A surface that mixes exposed hydrophobic side chains with acidic ones poses a chemical problem: a binder must cover the former without burying the latter unpartnered. The site considered here, formed by helices and loops of a nucleotidyltransferase domain-containing protein from Burkholderiales, is of this kind. All structures and binding effects described are predicted by computation, not measured in a laboratory.

Target sequence: MGRSDLDVTLILTREPTLQDNQAIESVRLSLESRHPEVTKVDFDVGYLADVHAPENLCKWGFWLKHHCRCVYGNDLSNQFALFKPSRLIARAVNGDFPDVLAAYAQSIEAEKNDILTERLKRGASRKLIRATNVLRLVDALSWPESLEEHVDHFLVIYPEMQPQIAFFLCQQQVSDSDQGDFVEWLRFFSAWMQRQI

Starting nanobody sequence: QVQLQESGGGLVQAGGSLRLSCAVSGITVSSAYMYWYRQAPGKQRELVAIITKKGKTIYADSAKGRFTISRDNTKNTVYLQMDNLKPEDTAVYYCNALYRPEAYWGQGTQVTVSS

Computed backbone of the complex, before any changes:
Amino acid sequence: MGRSDLDVTLILTREPTLQDNQAIESVRLSLESRHPEVTKVDFDVGYLADVHAPENLCKWGFWLKHHCRCVYGNDLSNQFALFKPSRLIARAVNGDFPDVLAAYAQSIEAEKNDILTERLKRGASRKLIRATNVLRLVDALSWPESLEEHVDHFLVIYPEMQPQIAFFLCQQQVSDSDQGDFVEWLRFFSAWMQRQI
Amino acid sequence: QVQLQESGGGLVQAGGSLRLSCAVSGITVSSAYMYWYRQAPGKQRELVAIITKKGKTIYADSAKGRFTISRDNTKNTVYLQMDNLKPEDTAVYYCNALYRPEAYWGQGTQVTVSS
Repeated sequence: MGRSDLDVTLILTREPTLQDNQAIESVRLSLESRHPEVTKVDFDVGYLADVHAPENLCKWGFWLKHHCRCVYGNDLSNQFALFKPSRLIARAVNGDFPDVLAAYAQSIEAEKNDILTERLKRGASRKLIRATNVLRLVDALSWPESLEEHVDHFLVIYPEMQPQIAFFLCQQQVSDSDQGDFVEWLRFFSAWMQRQI
Repeated sequence: QVQLQESGGGLVQAGGSLRLSCAVSGITVSSAYMYWYRQAPGKQRELVAIITKKGKTIYADSAKGRFTISRDNTKNTVYLQMDNLKPEDTAVYYCNALYRPEAYWGQGTQVTVSS
């Protein structure tokens, strides 16, 4: 029924223990059960030392400055200057796409439940489309905000890939249980993207 | 070898209808994801409609309620029925097949909607 996810960023004062992670998951599940108006609750968990690490500037600094609104605690985004879109940021955010998409492909191949398979296909498709941003032009001035904007930016550079990326964009609306085609094309598109880098 | 040939384009007055056909050879239409795209002068090519291997249909917002994609497996042909046409529908319309892992395109057919 609901079409909205709730994404919450949690920055702990210390590195989470196993018990902390179990408690966080228990809270996430409780919130999902109490709030049917959202499709799901997702937590992005970090901790202060990790957020402040210089190597995480393009990941945590970018995320906190540009994609979050502080609703509790100290507003950590005040520690960061505004970020300009760049390939460095795109690779920090989505450079893991080969491993992530491979894991999706394996999960889809193994899944026997049609509803879960369709959820996995939608997730894989969203990741793939957002990951095309790693192929952005060096002097691009904007950051895509929607899947459609990601596709538009990608097609300026790679118009020949229009049918392939459209296939993935349409997975958001179409329930199609042909897992073999999806996995084969996911792997091909991921490999193709890797060759463009 | 896979070939696609569009037909049925032409000049029509606003509010009118046209039916585009895409004759396919080299594959069966039910073995591919079949698309209609269009490209107006000076604009990027845009998706209009999809029919999946299993026959499910998806439409761009600009086409919903006015256009219908269908196929006839015995004629190996995909159709785009376009009703209530508007001047902004003026474009070259392309048929496309996405079939393992290749995309195949037709040559396009011109649709012109006069006001």

Numbering is sequential along each chain and follows no antibody scheme. Residues numbered up to 115 here are the binder's, and higher numbers are the target's. Each candidate is made from, and compared with, the best design so far, called the incumbent.

The first candidate has valine in place of Ile50 and aspartate in place of Ile58, both in CDR2. Both isoleucines rest on target Cys170, and Ile58 also meets Val174. It is inferior by the score and yields no reliable model of the complex. A charge may be poorly tolerated on this nonpolar patch.

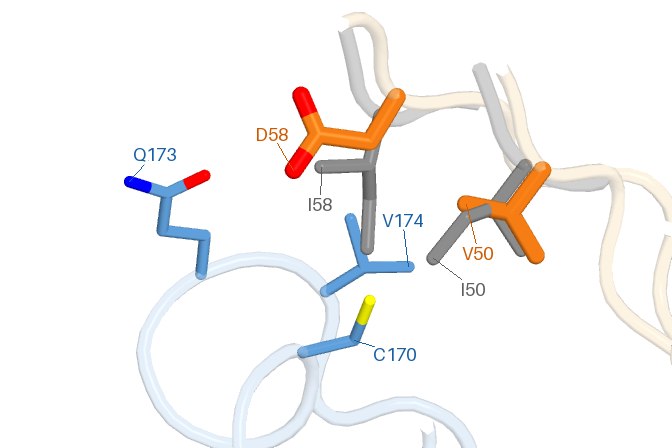
Aspartate at 58 and valine at 50 near Cys170, Gln173 and Val174, with old side chains gray, new ones orange and target residues blue. These views use one predicted model apiece and draw its polar contacts as dashes; only those that persist from model to model count as bonds in the text.

Next come methionine in place of Ile58 and glycine in place of Asn96, a CDR3 residue lying against target Pro163. The pair is predicted to weaken binding. The binding mode is uncertain, leaving the cause open.

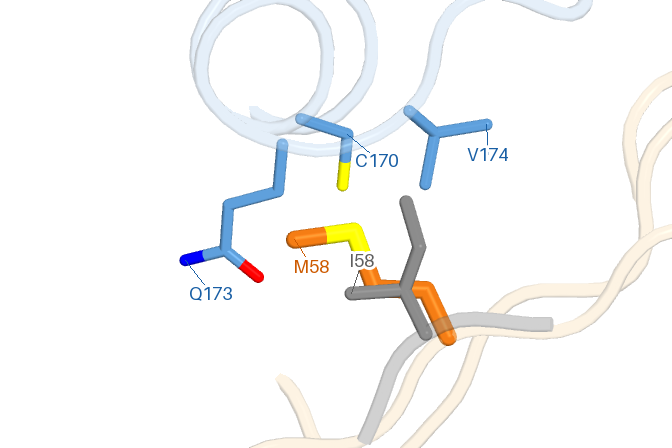
Methionine at 58 with target Cys170, Gln173 and Val174.

Another candidate puts methionine in place of Ile50 and threonine in place of Ile58, again over the Cys170 patch. It comes out ahead in the prediction and becomes the incumbent. Met50 keeps the Cys170 contact, Thr58 meets Cys170 and Gln173, and Arg100 gains a salt bridge to Asp181. A flexible hydrophobic chain beside a small polar one may suit the patch's polar rim.

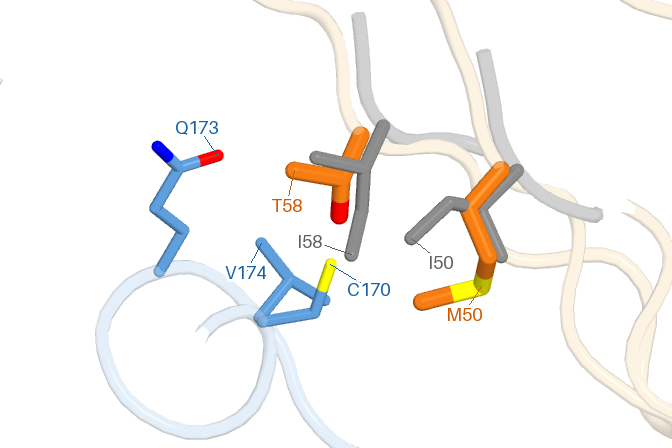
Threonine at 58 and methionine at 50 with target Cys170, Gln173 and Val174.

Lysine in place of Gly55, which grazes Asp176, accompanies alanine in place of Arg100, which touches Trp185 and forms salt bridges with Asp181 and Glu184. The result is far inferior by the score. Ala100 retains only Trp185, and Lys55 finds no stable partner, so the ion pairs are apparently lost without compensation.

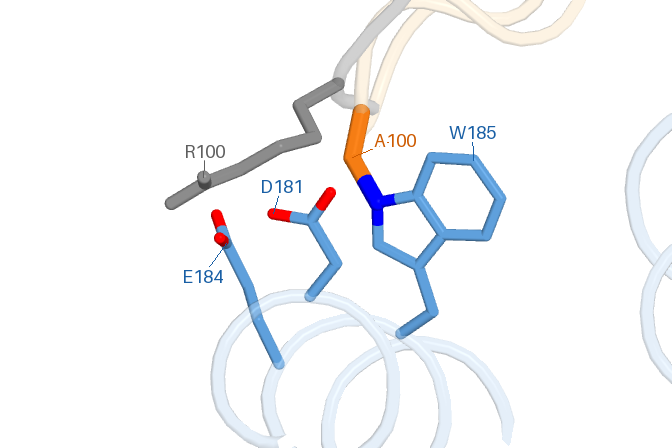
Alanine at 100 with target Asp181, Glu184 and Trp185.

Glutamate in place of Tyr33 is combined with glycine in place of Lys54. The CDR1 tyrosine lies on Phe167, Ser177 and Trp185, and the lysine on Asp176. Binding is predicted to weaken greatly, and no dependable pose emerges. Trading a ring for a carboxylate near the target's aspartates is a plausible cause.

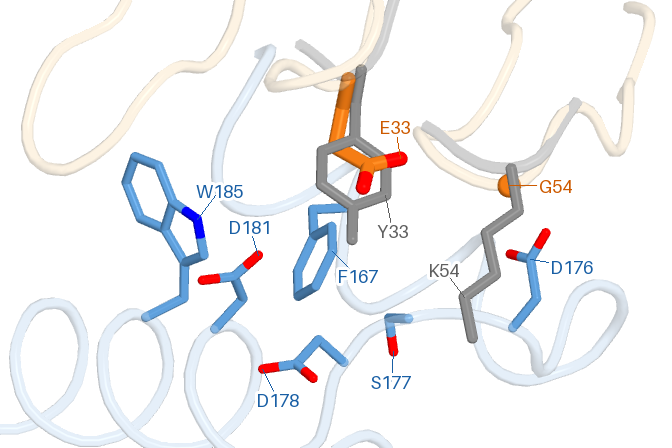
Glutamate at 33 and glycine at 54 with target Phe167, Asp176, Asp178, Asp181 and Trp185.

In CDR3, lysine in place of the salt-bridging Arg100 is paired with tyrosine in place of Pro101, which touches Phe188. This candidate is far superior by the score, and both replacements are carried forward. Tyr101 lies against Gln164, Trp185 and Phe188, hydrogen-bonds to the Phe189 backbone, and bonds to Gln164 through its own backbone. Binder Tyr35 also reaches Ala166. Lys100 only brushes Trp185, so the new ring probably outweighs the lost salt bridges, although neither replacement is tested alone.

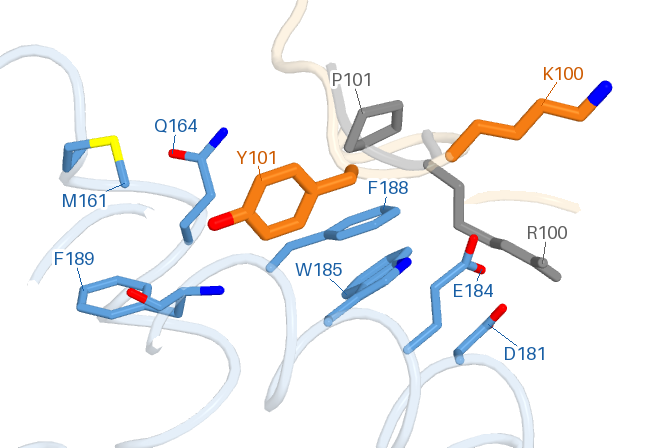
Tyrosine at 101 and lysine at 100 with target Gln164, Asp181, Glu184, Trp185, Phe188 and Phe189.

Glycine in place of Asn96, beside Pro163, is now tried with glutamate in place of Tyr101, the ring against Trp185 and Phe188. The candidate falls far behind in the prediction and cannot be placed with confidence. A carboxylate is presumably a poor match for these aromatic neighbors.

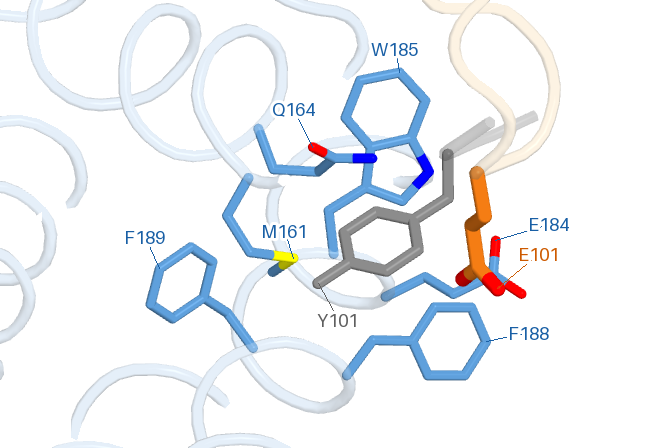
Glutamate at 101, laid onto the earlier design's pose, with target Gln164, Glu184, Trp185 and Phe188.

The next candidate has arginine in place of Tyr33 and phenylalanine in place of Thr57, which skims Val174. In this incumbent, Tyr33 adds hydrogen bonds with Asp181 and the Asp178 backbone to its packing. The combination is predicted to be very harmful. Arg33 keeps Phe167 and pairs with Asp176, but gives up Trp185 and the tyrosine's hydrogen bonds, while binder Thr52 loses Asp176. Phe57 remains peripheral. A salt bridge seems an inadequate substitute for the phenol.

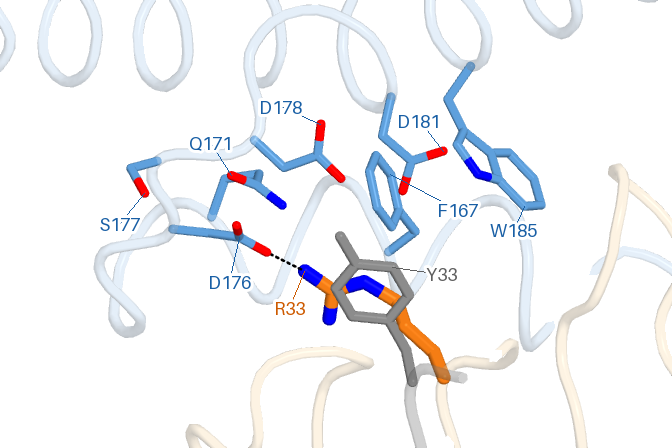
Arginine at 33 with target Phe167, Asp176, Asp178, Asp181 and Trp185.

With arginine in place of Lys54, next to Asp176, and leucine in place of Tyr101, next to Trp185 and Phe188, the design comes out behind in the prediction. Arg54 gains a salt bridge to Asp176. Leu101 covers Glu184, Trp185 and Phe188 but loses Gln164 and Phe189, suggesting that hydrophobic bulk supplies only part of what tyrosine offers.

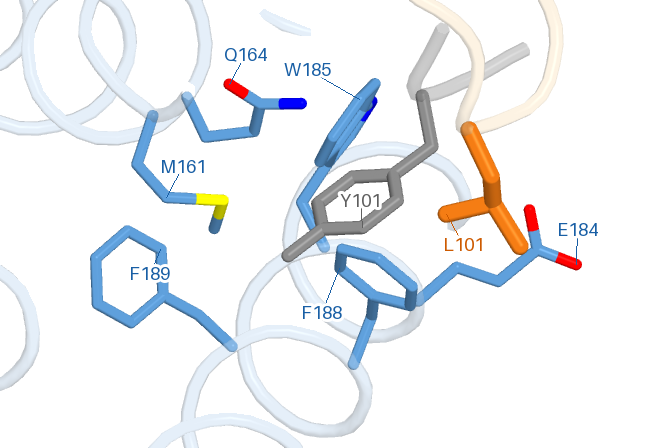
Leucine at 101 with target Gln164, Glu184, Trp185, Phe188 and Phe189.

Phenylalanine in place of the peripheral Thr57 returns alongside serine in place of Tyr101, the partner of Trp185, Phe188 and Phe189. This candidate is inferior by the score. Phe57 again hardly meets Val174, and Ser101 touches only Trp185. Its hydroxyl probably lacks the reach that a ring provides.

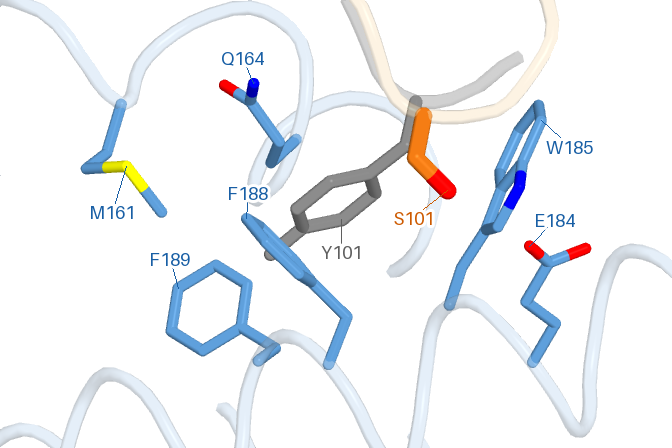
Serine at 101 with target Gln164, Trp185, Phe188 and Phe189.

Arginine in place of Tyr33, on Phe167 and Trp185, is then joined by serine in place of Glu102, which grazes Gln164. The prediction puts the pair far behind, with no trustworthy pose. Both Arg33 candidates fare similarly, which casts suspicion on their shared replacement.

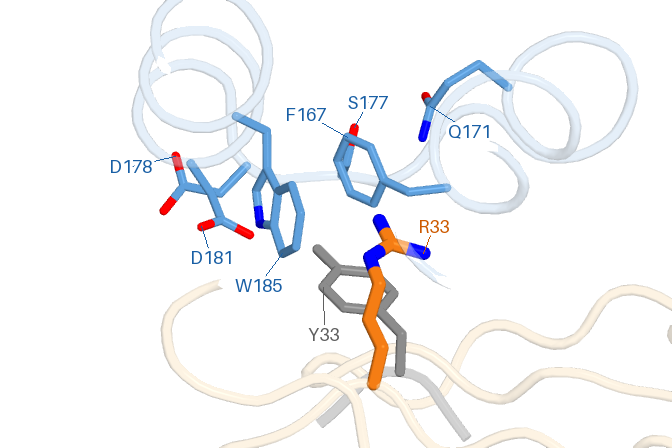
Arginine at 33 with target Phe167, Ser177, Asp178, Asp181 and Trp185.

Asparagine in place of Tyr33, at the same aromatic patch, comes with arginine in place of Lys54, beside Asp176. Predicted binding weakens sharply, and the pose is unresolved. An amide can form hydrogen bonds but is probably too short to cover the target's rings.

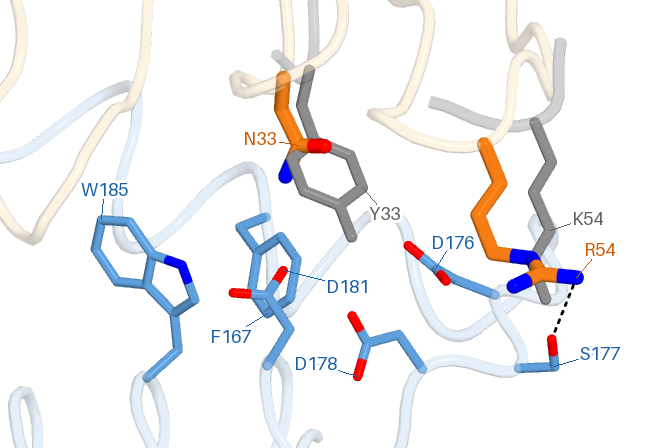
Asparagine at 33 and arginine at 54 with target Phe167, Asp176, Asp181 and Trp185.

A further candidate carries leucine in place of Tyr33, against Phe167 and Trp185, and glutamate in place of Ala103, against Pro163. It is far inferior by the score and has no reliable pose. Leucine lacks the tyrosine's hydroxyl, and glutamate brings charge to a nonpolar contact; either could be responsible.

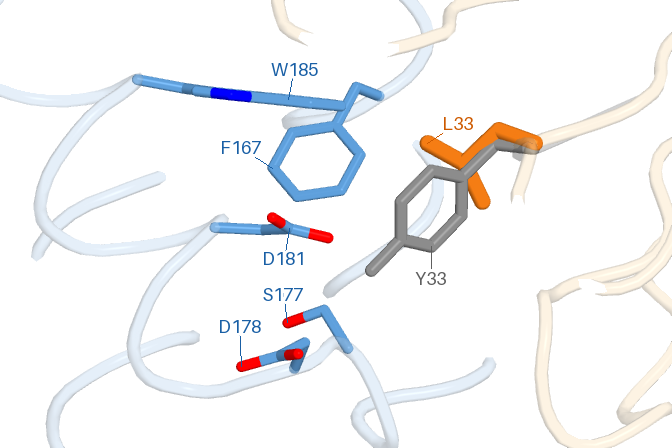
Leucine at 33, laid onto the earlier design's pose, with target Phe167, Asp178, Asp181 and Trp185.

Leucine in place of Tyr33 is also combined with proline in place of Tyr101. These tyrosines both touch Trp185, and meet Phe167 and Phe188 respectively. The change is predicted to be strongly harmful, and the complex is not confidently modelled. Removing both rings likely leaves the aromatic patch poorly covered.

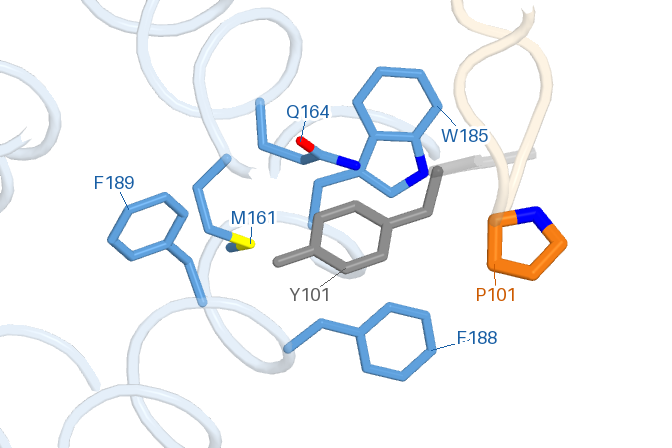
Proline at 101, laid onto the earlier design's pose, with target Gln164, Trp185, Phe188 and Phe189.

Histidine in place of Lys54, on Asp176, accompanies threonine in place of Ala103, on Pro163. The candidate comes out far behind in the prediction. Yet His54 hydrogen-bonds to Asp176 and reaches Asp178, and Thr103 keeps Pro163. Tyr35 loses Ala166 and Thr58 trades Gln173 for Val174, but the contacts do not account for so large a drop.

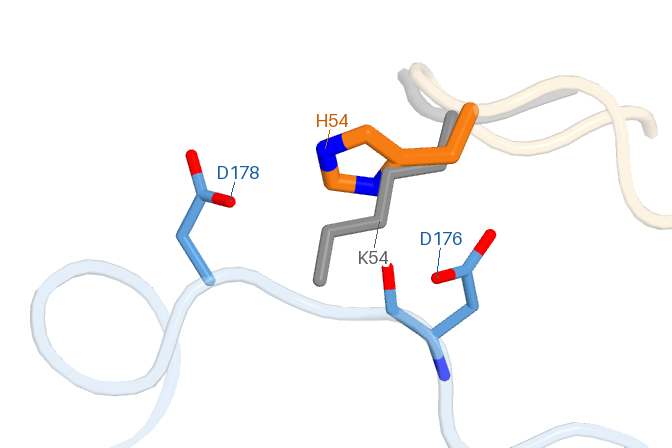
Histidine at 54 with target Asp176 and Asp178.

Arginine in place of Tyr59, which brushes Gln173, is tried with phenylalanine in place of Leu98, which sits among Pro163, Gln164, Phe167 and Trp185. The pair is predicted to strengthen binding and enters the incumbent. Phe98 keeps the same neighbors and Arg59 stays marginal, while Asn96 loses Pro163 and Tyr101 loses its backbone bond to Gln164. The ring may fill this hollow better, though the contacts alone do not show it.

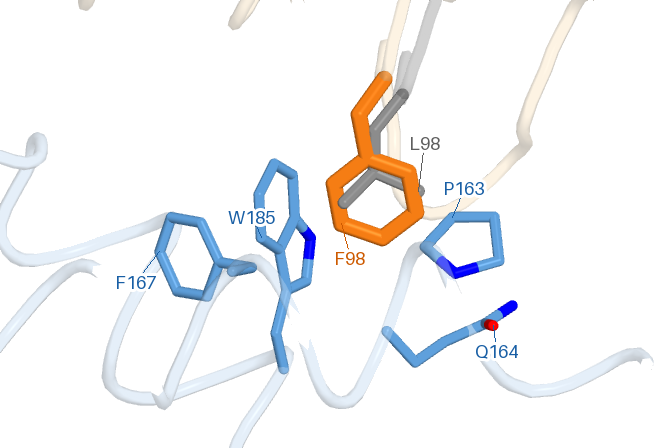
Phenylalanine at 98 with target Pro163, Gln164, Phe167 and Trp185.

Leucine in place of Phe98, in that hollow, and proline in place of Tyr101, by Trp185 and Phe188, restore the starting residues at both positions. The result is far inferior by the score. Leu98 has the same partners, and Pro101 touches Trp185 and Phe188 with a backbone bond to Gln164. The Phe189 bond disappears, as does the salt bridge from Lys53 to Asp178. Smaller side chains probably seat the loop less well.

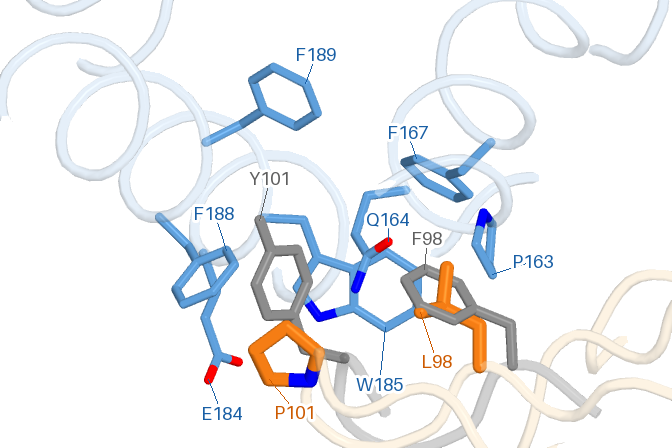
Leucine at 98 and proline at 101 with target Pro163, Gln164, Phe167, Trp185, Phe188 and Phe189.

Leucine in place of Tyr33 is paired with tryptophan in place of Phe98; both outgoing rings touch Phe167 and Trp185. Binding is predicted to weaken greatly, and no credible pose is found. Leu33 accompanies a large drop wherever it appears, so tryptophan cannot be judged separately.

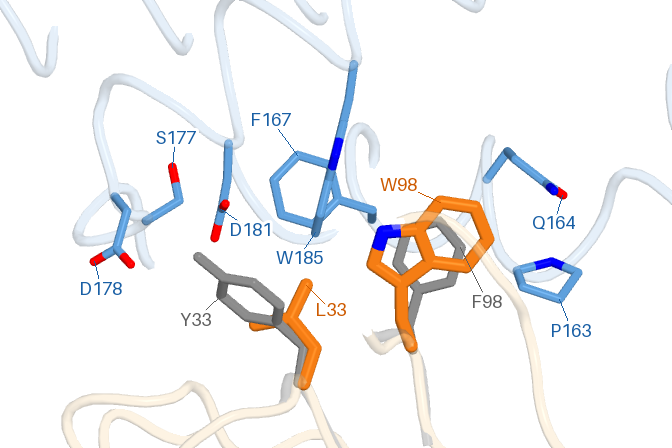
Tryptophan at 98 and leucine at 33, laid onto the earlier design's pose, with target Pro163, Phe167, Asp181 and Trp185.

The best design overall carries Met50, Thr58, Arg59, Phe98, Lys100 and Tyr101. It is far superior to the starting nanobody by the score, and its interface is predicted with confidence.

Final sequence: QVQLQESGGGLVQAGGSLRLSCAVSGITVSSAYMYWYRQAPGKQRELVAMITKKGKTTRADSAKGRFTISRDNTKNTVYLQMDNLKPEDTAVYYCNAFYKYEAYWGQGTQVTVSS

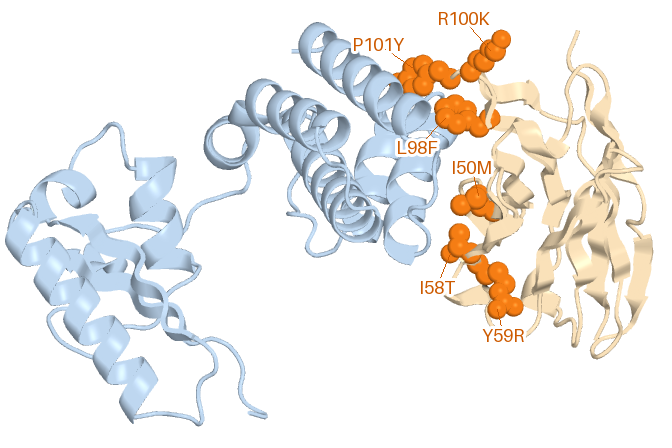
The final complex, with the target pale blue, the binder pale orange and side chains that differ from the start as orange spheres.

For this target, the predictions favor aromatic side chains over Phe167, Trp185 and Phe188: tyrosines at binder positions 33 and 101, which combine packing with hydrogen bonds, and probably phenylalanine at 98. Methionine at 50 with threonine at 58 suits the Cys170 patch. The acidic edge is met by Lys53, which pairs with Asp178 and Asp181, and by Thr52, Lys54 and Lys56 at Asp176. Tyr37 and Arg45 hold Gln162, while Ala103 and Trp105 cover Pro163, though most of these supporting residues are never varied. Because replacements come in pairs, individual assignments remain inferences. The predictions disfavor giving up either key tyrosine, even for a new salt bridge, and placing acidic side chains against the hydrophobic patches.